# An antibody Fv against a Bacteroidota ACT domain-containing protein

Target, an ACT domain-containing protein from Bacteroidota (possibly one domain of it): MSSEGNRIVSAKWTTHKILSFLTRIRIMGIDKIGMFNEISNLISKELSINMRTINIEVHDGIFEGILDLYVHNTKDLNNLIMNLIKIKGIDSVRRIETIEG

Starting Fv, heavy and light variable domains: VH: DVQLQESGPSLVKPSQTLSLTCSVTGDSRRSRYWSWIRKFPGNRLEYMGYVSSSGSAGYNPSLKSRISITRDTSKNQYYLDLNSVTTEDTATYYCANYSLLYWGQGTLVTVSA VL: DIVLTQSPATLSVTPGNSVSLSCRASQSIGIFLHWYQQKSHESPRLLIKYALLRESGIPSRFSGSGSGTDFTLSINSVETEDFGMYFCQQTYSEVDTFGGGTKLEIK

The two are predicted to dock like this:
Amino acid sequence: MSSEGNRIVSAKWTTHKILSFLTRIRIMGIDKIGMFNEISNLISKELSINMRTINIEVHDGIFEGILDLYVHNTKDLNNLIMNLIKIKGIDSVRRIETIEG
Amino acid sequence: DVQLQESGPSLVKPSQTLSLTCSVTGDSRRSRYWSWIRKFPGNRLEYMGYVSSSGSAGYNPSLKSRISITRDTSKNQYYLDLNSVTTEDTATYYCANYSLLYWGQGTLVTVSA
Amino acid sequence: DIVLTQSPATLSVTPGNSVSLSCRASQSIGIFLHWYQQKSHESPRLLIKYALLRESGIPSRFSGSGSGTDFTLSINSVETEDFGMYFCQQTYSEVDTFGGGTKLEIK
């Protein structure tokens, strides 16, 4: 009985983790020392969001990041966007169309 | 900061190409993407499209057969070409940065015979 | 296309009073909603970004609220310089769209 109850609880957690969707965002701003680490730590460590891909370009001190992320719901996405835009140097975060895959 | 200014003709005949220039000066918030927006009589705003410094462009699907947005980075200028205009293209045209924080003053273009 | 419906179309107010302007999206757009002011003979001015964040230099009497489909711009103690057009804009889809605007005018 207790082992069946424990297995049921584990299955519920696994099912909730499977319910995620892919979103692609573009981050724009002014580059600074440690910008990549600040973004990645926010996403992975602070928000526990699974990153699929990350693409960073810096041209003439301008930072552009294209990130593919797995989020569980729109509330978590909103929280991510709000935290990203508060990073000093970032001036826009937009959702962009994802490619199948 | 960043200053944007639109220039070009104020009157264009139907079926011609409307061509406008956005000149960007200043450097406090340089952007890699620049946008064109227009405001019709009656206060309706329409996002037209953008171009990046590398030359990549994206367009509003309603315009995509007629619109071209290009750039000359050596002059820090960004160009709008809208082909085959009609009187329905009469509007005030604005250029802006990607986040639509910095706008030009706007230029009224009238399309009339 | 994502349609943004602003109401009311016109809002008459005596200076000193407070107002709320509505923007409703045809589908959930999260917090990808931005508010602009446009006075006569001027370019649009960004007021509120990401539904809630006041842009630098914007007076504290302006505030935004909402997420998903229903958004509100609030102006506490309207001043004479606040009269003009107010537009919402979404950046949830790659094709930005704007609301039809609310005209704020003196009563």

## The site

The site joined two surfaces of the target. A helical face presented T74, L77, N78, I81, M82, I85 and K86. Beside it, strands presented R26, M28, H59, I62, E64 and the stretch from D91 to R95, with D60 in a loop. In the starting design, the light chain covered the helix and reached R94 and R95, while the heavy chain lay on the strands.

Every structure and binding outcome here was computed, and none was measured. Binder residues are labeled heavy or light and numbered sequentially along each chain; unlabeled residues belong to the target. Each candidate was built on and compared with the template, the best design up to that point.

## The light-chain loops at the helix

The first candidate combined light F32→W and light Y50→R. Light F32 had packed against I81, R94 and R95, while light Y50 had rested on I81, I85 and V93 and hydrogen-bonded to the V93 backbone. Under this pair, predicted affinity fell sharply, and the starting design remained the template. The Fv could not be placed reliably on the target. Crowding by the tryptophan or a charge beside the isoleucines could have been responsible.

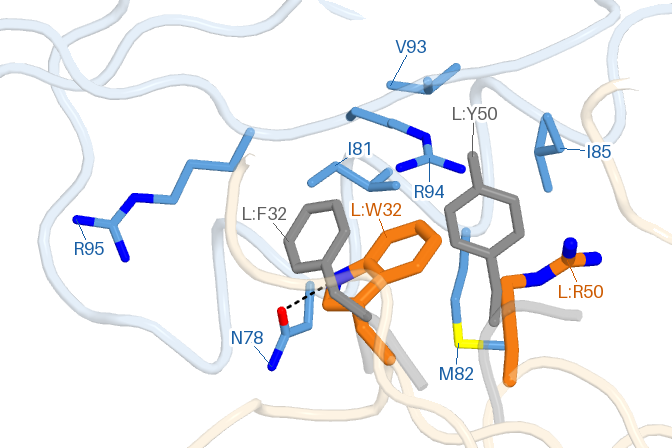
Light F32→W and Y50→R near target I81, I85, V93, R94 and R95, with old side chains in gray, new ones in orange and target residues in blue. Throughout, dashed lines are the polar contacts of just the one model drawn; the discussion ignores those that don't recur across predictions.

Light F32→N, made alone, replaced the ring on I81, R94 and R95 with a small amide. When it was modeled, the complex was about as stable as before, and the template was unchanged. The asparagine only grazed I81 and V93. Heavy Y98 lost its backbone hydrogen bond to R94, while heavy R29 and heavy R30 gained contact with D60 and I30, respectively. The phenyl ring appeared dispensable, or its loss was offset.

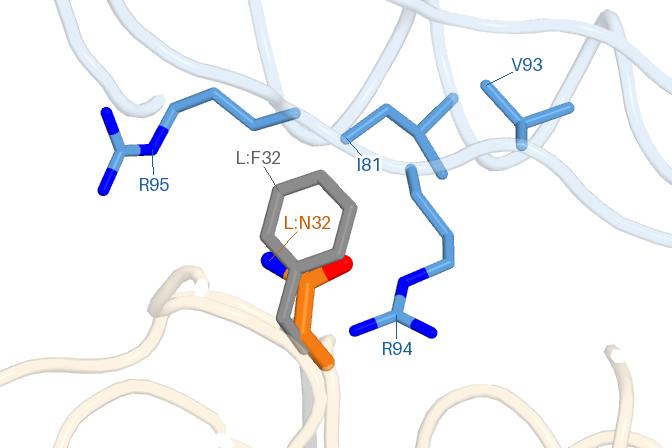
Light F32→N with target I81, V93, R94 and R95.

Light Y92→W enlarged a residue that had packed on R95 and hydrogen-bonded to it through the backbone. Our model suggested that this enhanced recognition of the target, and the candidate became the template. The tryptophan kept the hold on R95 and also reached L77. The broader indole probably helped by spanning the gap between the arginine and the hydrophobic side of the helix.

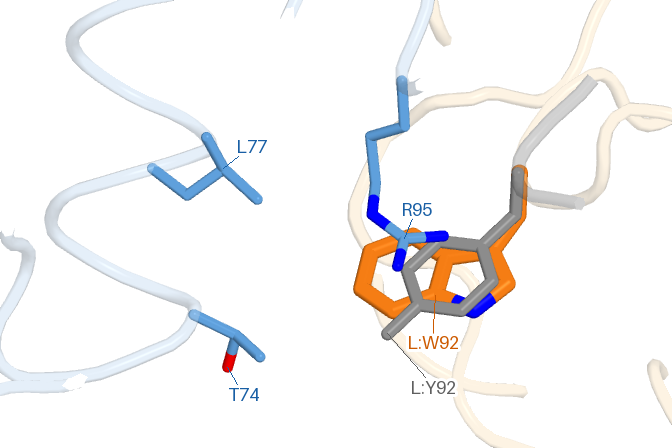
Light Y92→W with target T74, L77 and R95.

Next, light I31→V was paired with light F32→N. Light I31 had packed on N78, I81 and M82, with a backbone hydrogen bond to N78, and light F32 still lay against I81, R94 and R95. Under these substitutions, predicted affinity rose, and both were carried forward. The valine kept the M82 contact, the asparagine hydrogen-bonded to N78, and light W92 extended to T74. Light E94, however, left I96 and sat close to the like charge of E97. Smaller side chains may have let the loop settle differently on the helix. The asparagine had been neutral earlier, so its effect could not be separated from those of the valine and the inherited tryptophan.

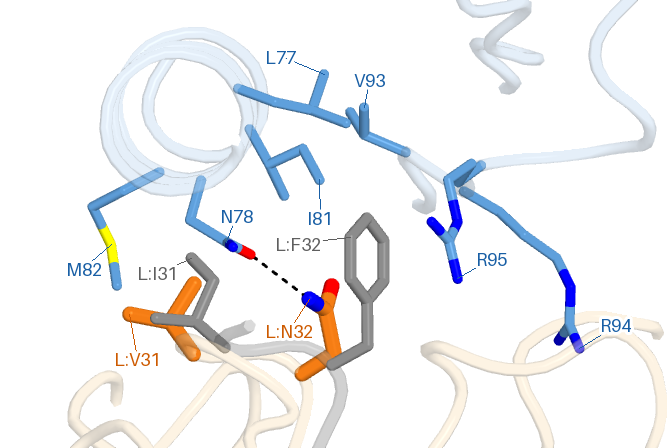
Light I31→V and F32→N near target N78, I81, M82, R94 and R95.

## Across the helix and strands

One candidate brought together heavy R30→Q, light L53→P and light S93→V. Heavy R30 had only brushed I30, I62 and D91, light L53 had packed on M82 and K86, and light S93 had made a backbone hydrogen bond to R94. When these were modeled, the complex was strongly destabilized, and the candidate was dropped. The glutamine packed on I62, but the proline had no lasting target contact and the valine merely skimmed R95. Lost helix coverage and a proline-constrained loop were plausible causes, though neither was isolated.

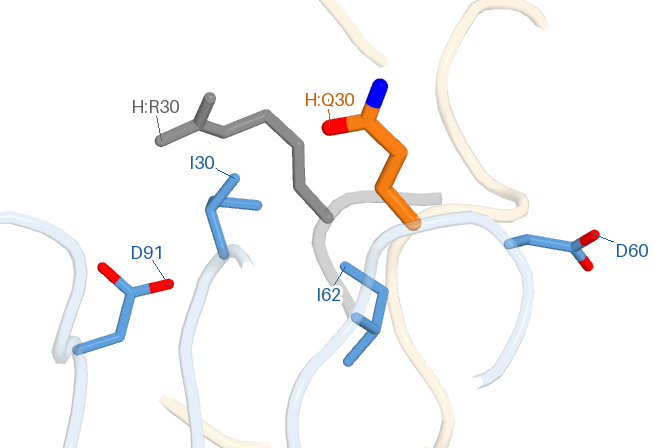
Heavy R30→Q with target I30, D60, I62 and D91.

Heavy R30→T, heavy R32→Y and light Y50→L followed. Heavy R30 was peripheral, whereas heavy R32 had packed on M28, H59 and I62 and formed salt bridges with E57 and E64. Light Y50 had covered I81 and I85 and bonded to the V93 backbone. Our model suggested that this set severely hindered recognition, so the template stood. No dependable binding arrangement emerged. Removing positive charge near the glutamates and a tyrosine at the helix may have weakened both sides at once.

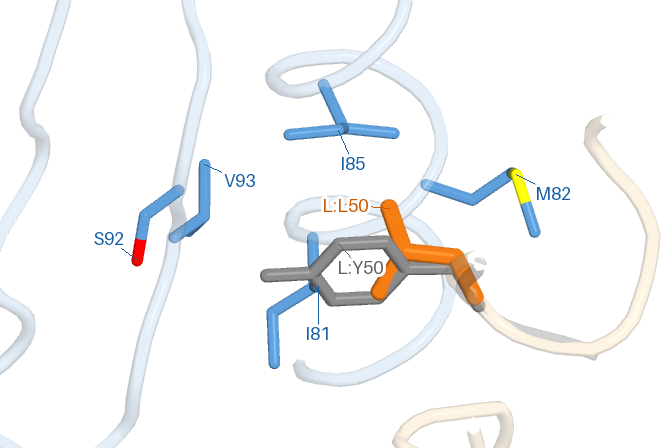
Light Y50→L, laid onto the template's pose, with target I81, M82, I85, S92 and V93.

Light W92→D was tested alone. The tryptophan had packed against T74, L77, N78 and R95, with a backbone hydrogen bond to R95. Under this substitution, predicted affinity dropped steeply, and the tryptophan was retained. The aspartate formed a salt bridge with R95, but it gave up the helix packing, and light N32 lost its bond to N78. An exposed ion pair, competing with water, apparently could not replace the surface buried by a large ring.

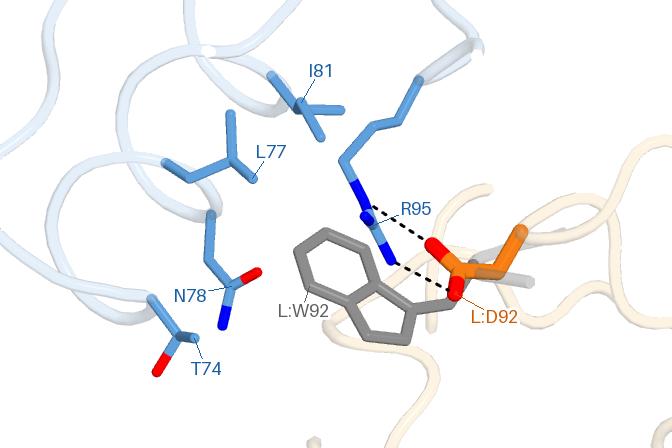
Light W92→D with target T74, L77, N78, I81 and R95.

Heavy R29→V, heavy S99→T and light E94→F came as a group. Heavy R29 had packed on D60, heavy S99 had lightly touched D91 and S92, and light E94 had sat near E97. When the group was modeled, the complex was stabilized, making this the new template. The valine had no persistent contact, the threonine packed on D91, and the phenylalanine grazed R94. Heavy S31 and heavy S53 gained hydrogen bonds to D60 and E64, respectively, while heavy R32 let go of M28, H59 and E64. Relief of the repulsion with E97 and reseating of the heavy-chain loops could each have contributed.

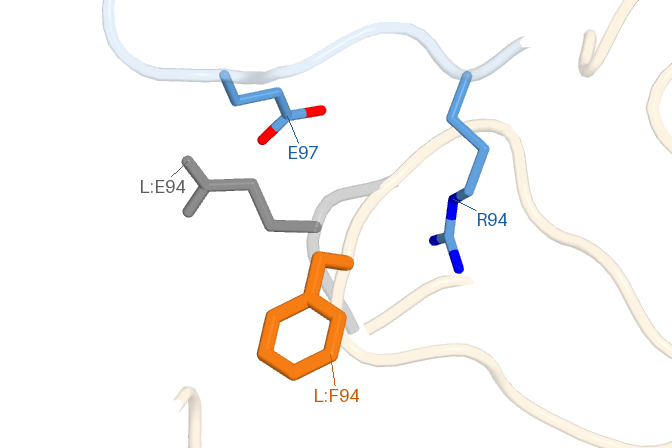
Light E94→F with target R94 and E97.

The next candidate carried heavy Y33→V, heavy S53→T and light N32→F. Heavy Y33 had packed on R26, M28 and E64 and hydrogen-bonded to R26 and E64. Heavy S53 had also bonded to E64, and light N32 to N78. Our model suggested that these substitutions greatly impaired recognition, and none was kept. The valine reached only M28, and the threonine lost the E64 bond. The restored phenylalanine returned to I81, R94 and R95, while light W92 left T74. Dismantling the polar network around R26 and E64 was a likely cost, although the light-chain reversion may have added to it.

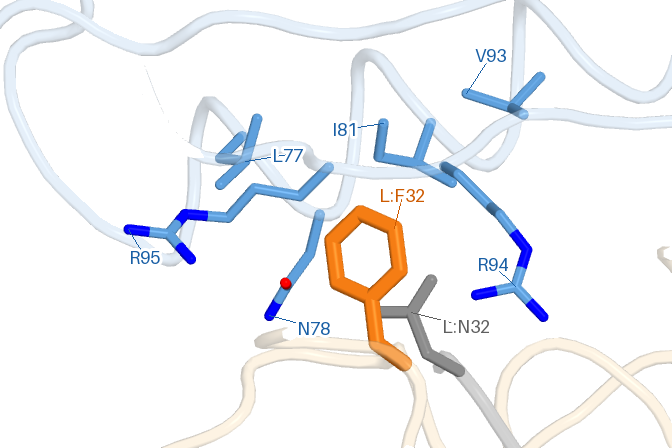
Light N32→F near target N78, I81, R94 and R95.

Light F94→Y added a hydroxyl to a ring that had made only glancing contact with R94. Under this substitution, predicted affinity was essentially unmoved, and the template kept its phenylalanine. The tyrosine was just as loosely engaged, and light V31 gained some packing on N78. The hydroxyl seemed to find no useful partner.

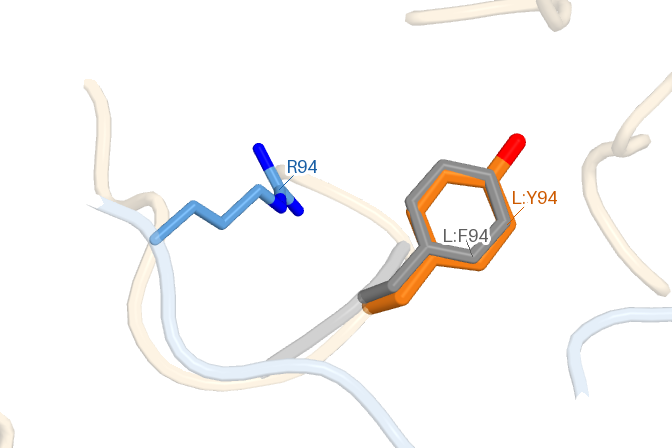
Light F94→Y with target R94.

## The tyrosines and their surroundings

Heavy Y33→F, heavy Y98→E and light Y50→F altered three tyrosines. Heavy Y33 had linked R26 and E64, heavy Y98 had bonded to R26 while packing on M28 and R94, and light Y50 had joined the helix to the V93 backbone. When this combination was modeled, the complex was heavily destabilized, and the template was retained. The predicted placement was too uncertain to assign contacts. The phenylalanines lacked hydroxyls and the glutamate lacked a ring, so both hydrogen bonding and packing may have suffered.

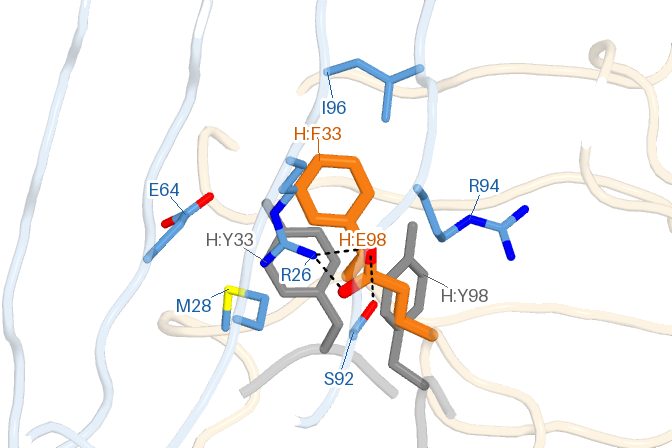
Heavy Y33→F and Y98→E near target R26, M28, E64 and R94.

Heavy Y98→S, on its own, shortened the residue that had bonded to R26 and lain against M28 and R94. Our model suggested that it markedly hindered recognition, and it was not adopted. The serine made no sustained contact, and heavy Y33 lost its bond to R26 and its packing on E64. A hydroxyl without the ring's reach was apparently insufficient, and heavy Y98 probably also helped position heavy Y33.

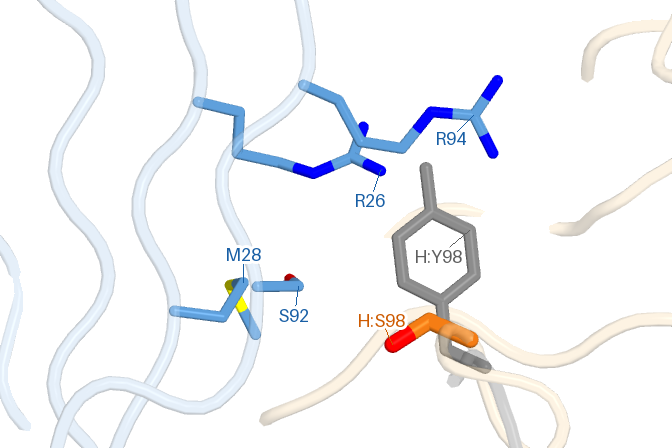
Heavy Y98→S with target R26, M28, S92 and R94.

Heavy S53→F, heavy Y98→A and light Y50→I were then combined. The serine had bonded to E64, heavy Y98 had engaged R26, M28 and R94, and light Y50 had engaged I81, I85 and V93. Under these substitutions, predicted affinity declined sharply, leaving the template in place. No trustworthy pose was obtained. Truncating heavy Y98 could have been enough, given the serine result, so little could be concluded about the other changes.

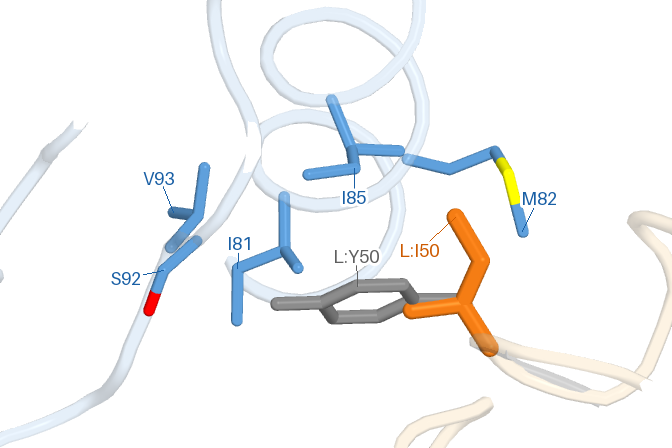
Light Y50→I, laid onto the template's pose, with target I81, M82, I85, S92 and V93.

Heavy Y50→L was paired with light L53→F. Heavy Y50 had just touched R26, and light L53 had packed on M82 and K86. When the pair was modeled, the complex was substantially destabilized, and the candidate was set aside. The leucine made no steady contact, while the phenylalanine added I85 to its neighbors. Elsewhere, heavy Y33 lost its bond to R26, light N32 lost N78, and light W92 left T74. The larger ring may have shifted the Fv, or heavy Y50 may have been bracing the residues around R26.

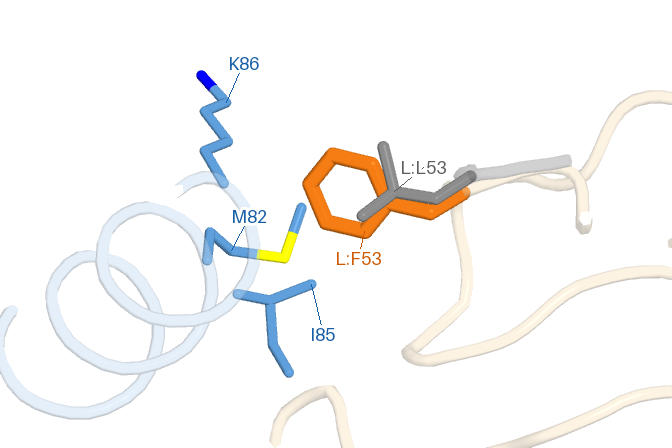
Light L53→F with target M82, I85 and K86.

Heavy Y98→F and light N32→S changed the residues that had hydrogen-bonded to R26 and N78, respectively; the tyrosine had also packed on M28 and R94. Our model suggested that together they badly impaired recognition, so the template held. The Fv had no well-defined position on the target. Keeping the ring did not preserve the complex, which hinted that the hydroxyl mattered, but the serine could have shared responsibility.

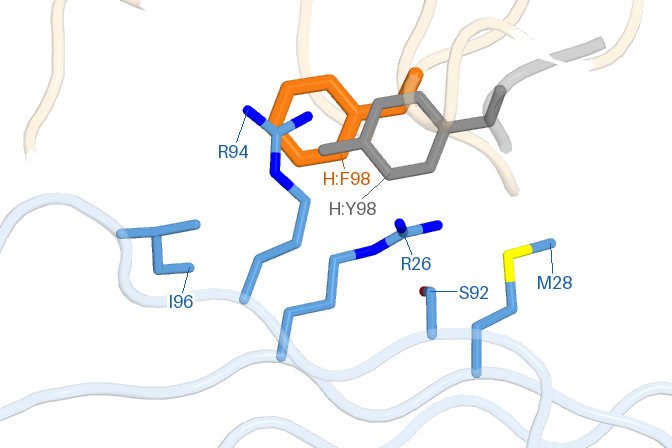
Heavy Y98→F near target R26, M28 and R94.

Light V31→W, light N32→V and light L53→F all faced the helix. Light V31 had packed on M82 and made a backbone bond to N78, light N32 had also bonded to N78, and light L53 had covered M82 and K86. Under this set, predicted affinity fell far, and nothing was carried forward. The tryptophan packed on N78 and M82 and the phenylalanine again reached I85, but the new valine only brushed N78. The hydrogen bonds to N78 disappeared, as did that from heavy S31 to D60. Extra bulk seemed a poor exchange for these polar contacts.

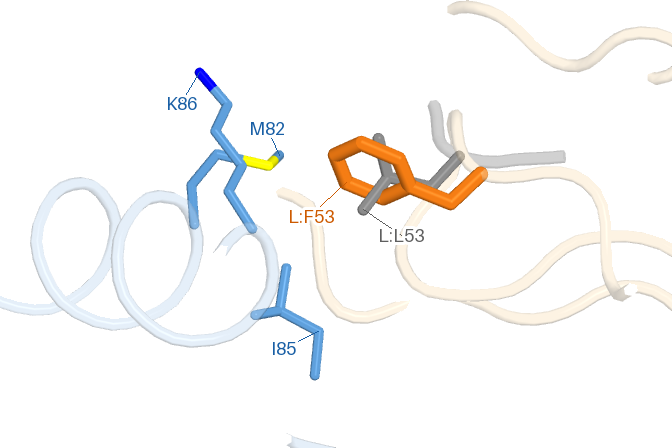
Light L53→F with target M82, I85 and K86.

Heavy Y33→S singled out the tyrosine that had packed on R26, M28 and E64 and bonded to both charged residues. When it was modeled, the complex was destabilized, and the tyrosine stayed. The serine retained only a faint contact with M28, presumably being too short to bridge R26 and E64. The penalty was milder than that for serine at heavy 98.

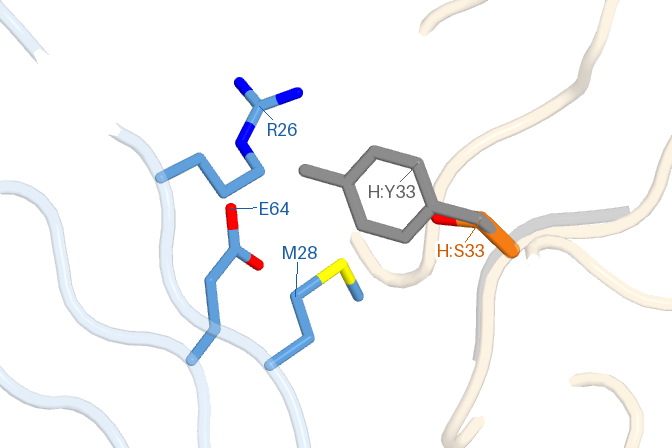
Heavy Y33→S with target R26, M28 and E64.

Light G30→L was combined with light D96→F. The glycine had scarcely touched N78, and the aspartate had formed a salt bridge with R94. Our model suggested that the pair strongly hindered recognition, and the template was kept. The leucine packed on T74, L77, N78 and I81, and the phenylalanine lay against R94. Across the interface, heavy S31 lost D60 and heavy Y33 lost R26. Either the missing charge partner or a shift forced by the leucine could have outweighed the added packing.

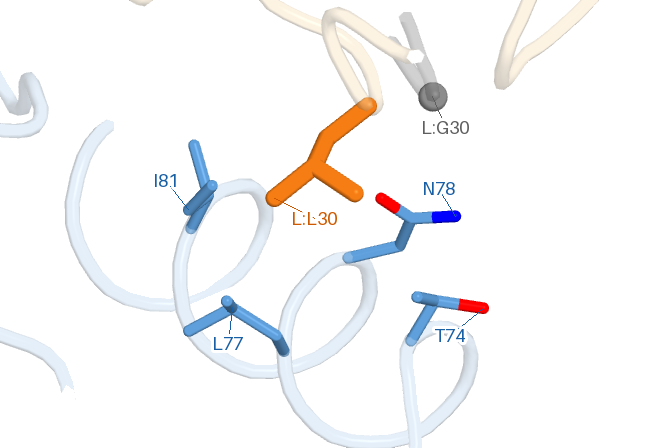
Light G30→L with target T74, L77, N78 and I81.

## The resulting design

The best design carried heavy R29→V and S99→T, with light I31→V, F32→N, Y92→W and E94→F. Its predicted binding was far better than that of the starting Fv, and its interface was modeled with confidence.

Final Fv: VH: DVQLQESGPSLVKPSQTLSLTCSVTGDSVRSRYWSWIRKFPGNRLEYMGYVSSSGSAGYNPSLKSRISITRDTSKNQYYLDLNSVTTEDTATYYCANYTLLYWGQGTLVTVSA VL: DIVLTQSPATLSVTPGNSVSLSCRASQSIGVNLHWYQQKSHESPRLLIKYALLRESGIPSRFSGSGSGTDFTLSINSVETEDFGMYFCQQTWSFVDTFGGGTKLEIK

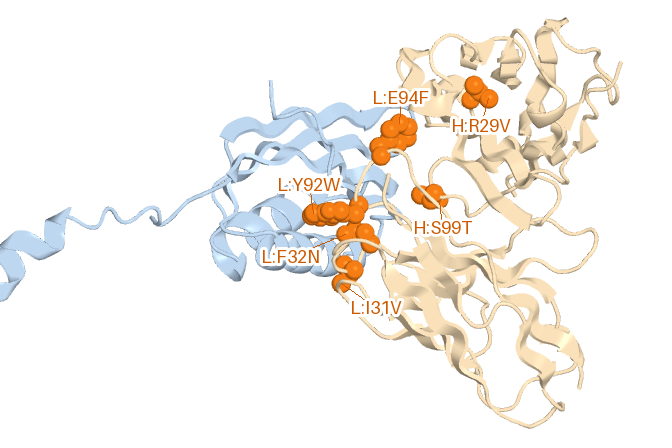
The whole final complex, with the target in pale blue, the binder in pale orange and side chains that differ from the start as orange spheres.

## What the target wants from a binder

The predictions favored tyrosines at heavy 33 and 98, with rings over M28 and hydroxyls within reach of R26 and, for heavy Y33, E64. They also favored a large aromatic at light 92, preferably tryptophan, spanning the helix and R95. These positions had the firmest support, because each was changed alone.

Evidence from combined substitutions favored keeping light Y50 on I81, I85 and the V93 backbone, a leucine at light 53, and an acid at light 96 opposite R94. Compact residues at light 30 to 32 suited the helix near N78, and serines at heavy 31 and 53 supplied bonds to D60 and E64. Light 94 accepted phenylalanine or tyrosine, neither of which put a negative charge beside E97.

The predictions argued against shortening the central aromatics, trading the tryptophan for a salt bridge, and adding bulk along the helix at the expense of polar contacts. New packing repeatedly accompanied weaker predicted binding when hydrogen bonds to R26, D60 or N78 were lost along with it.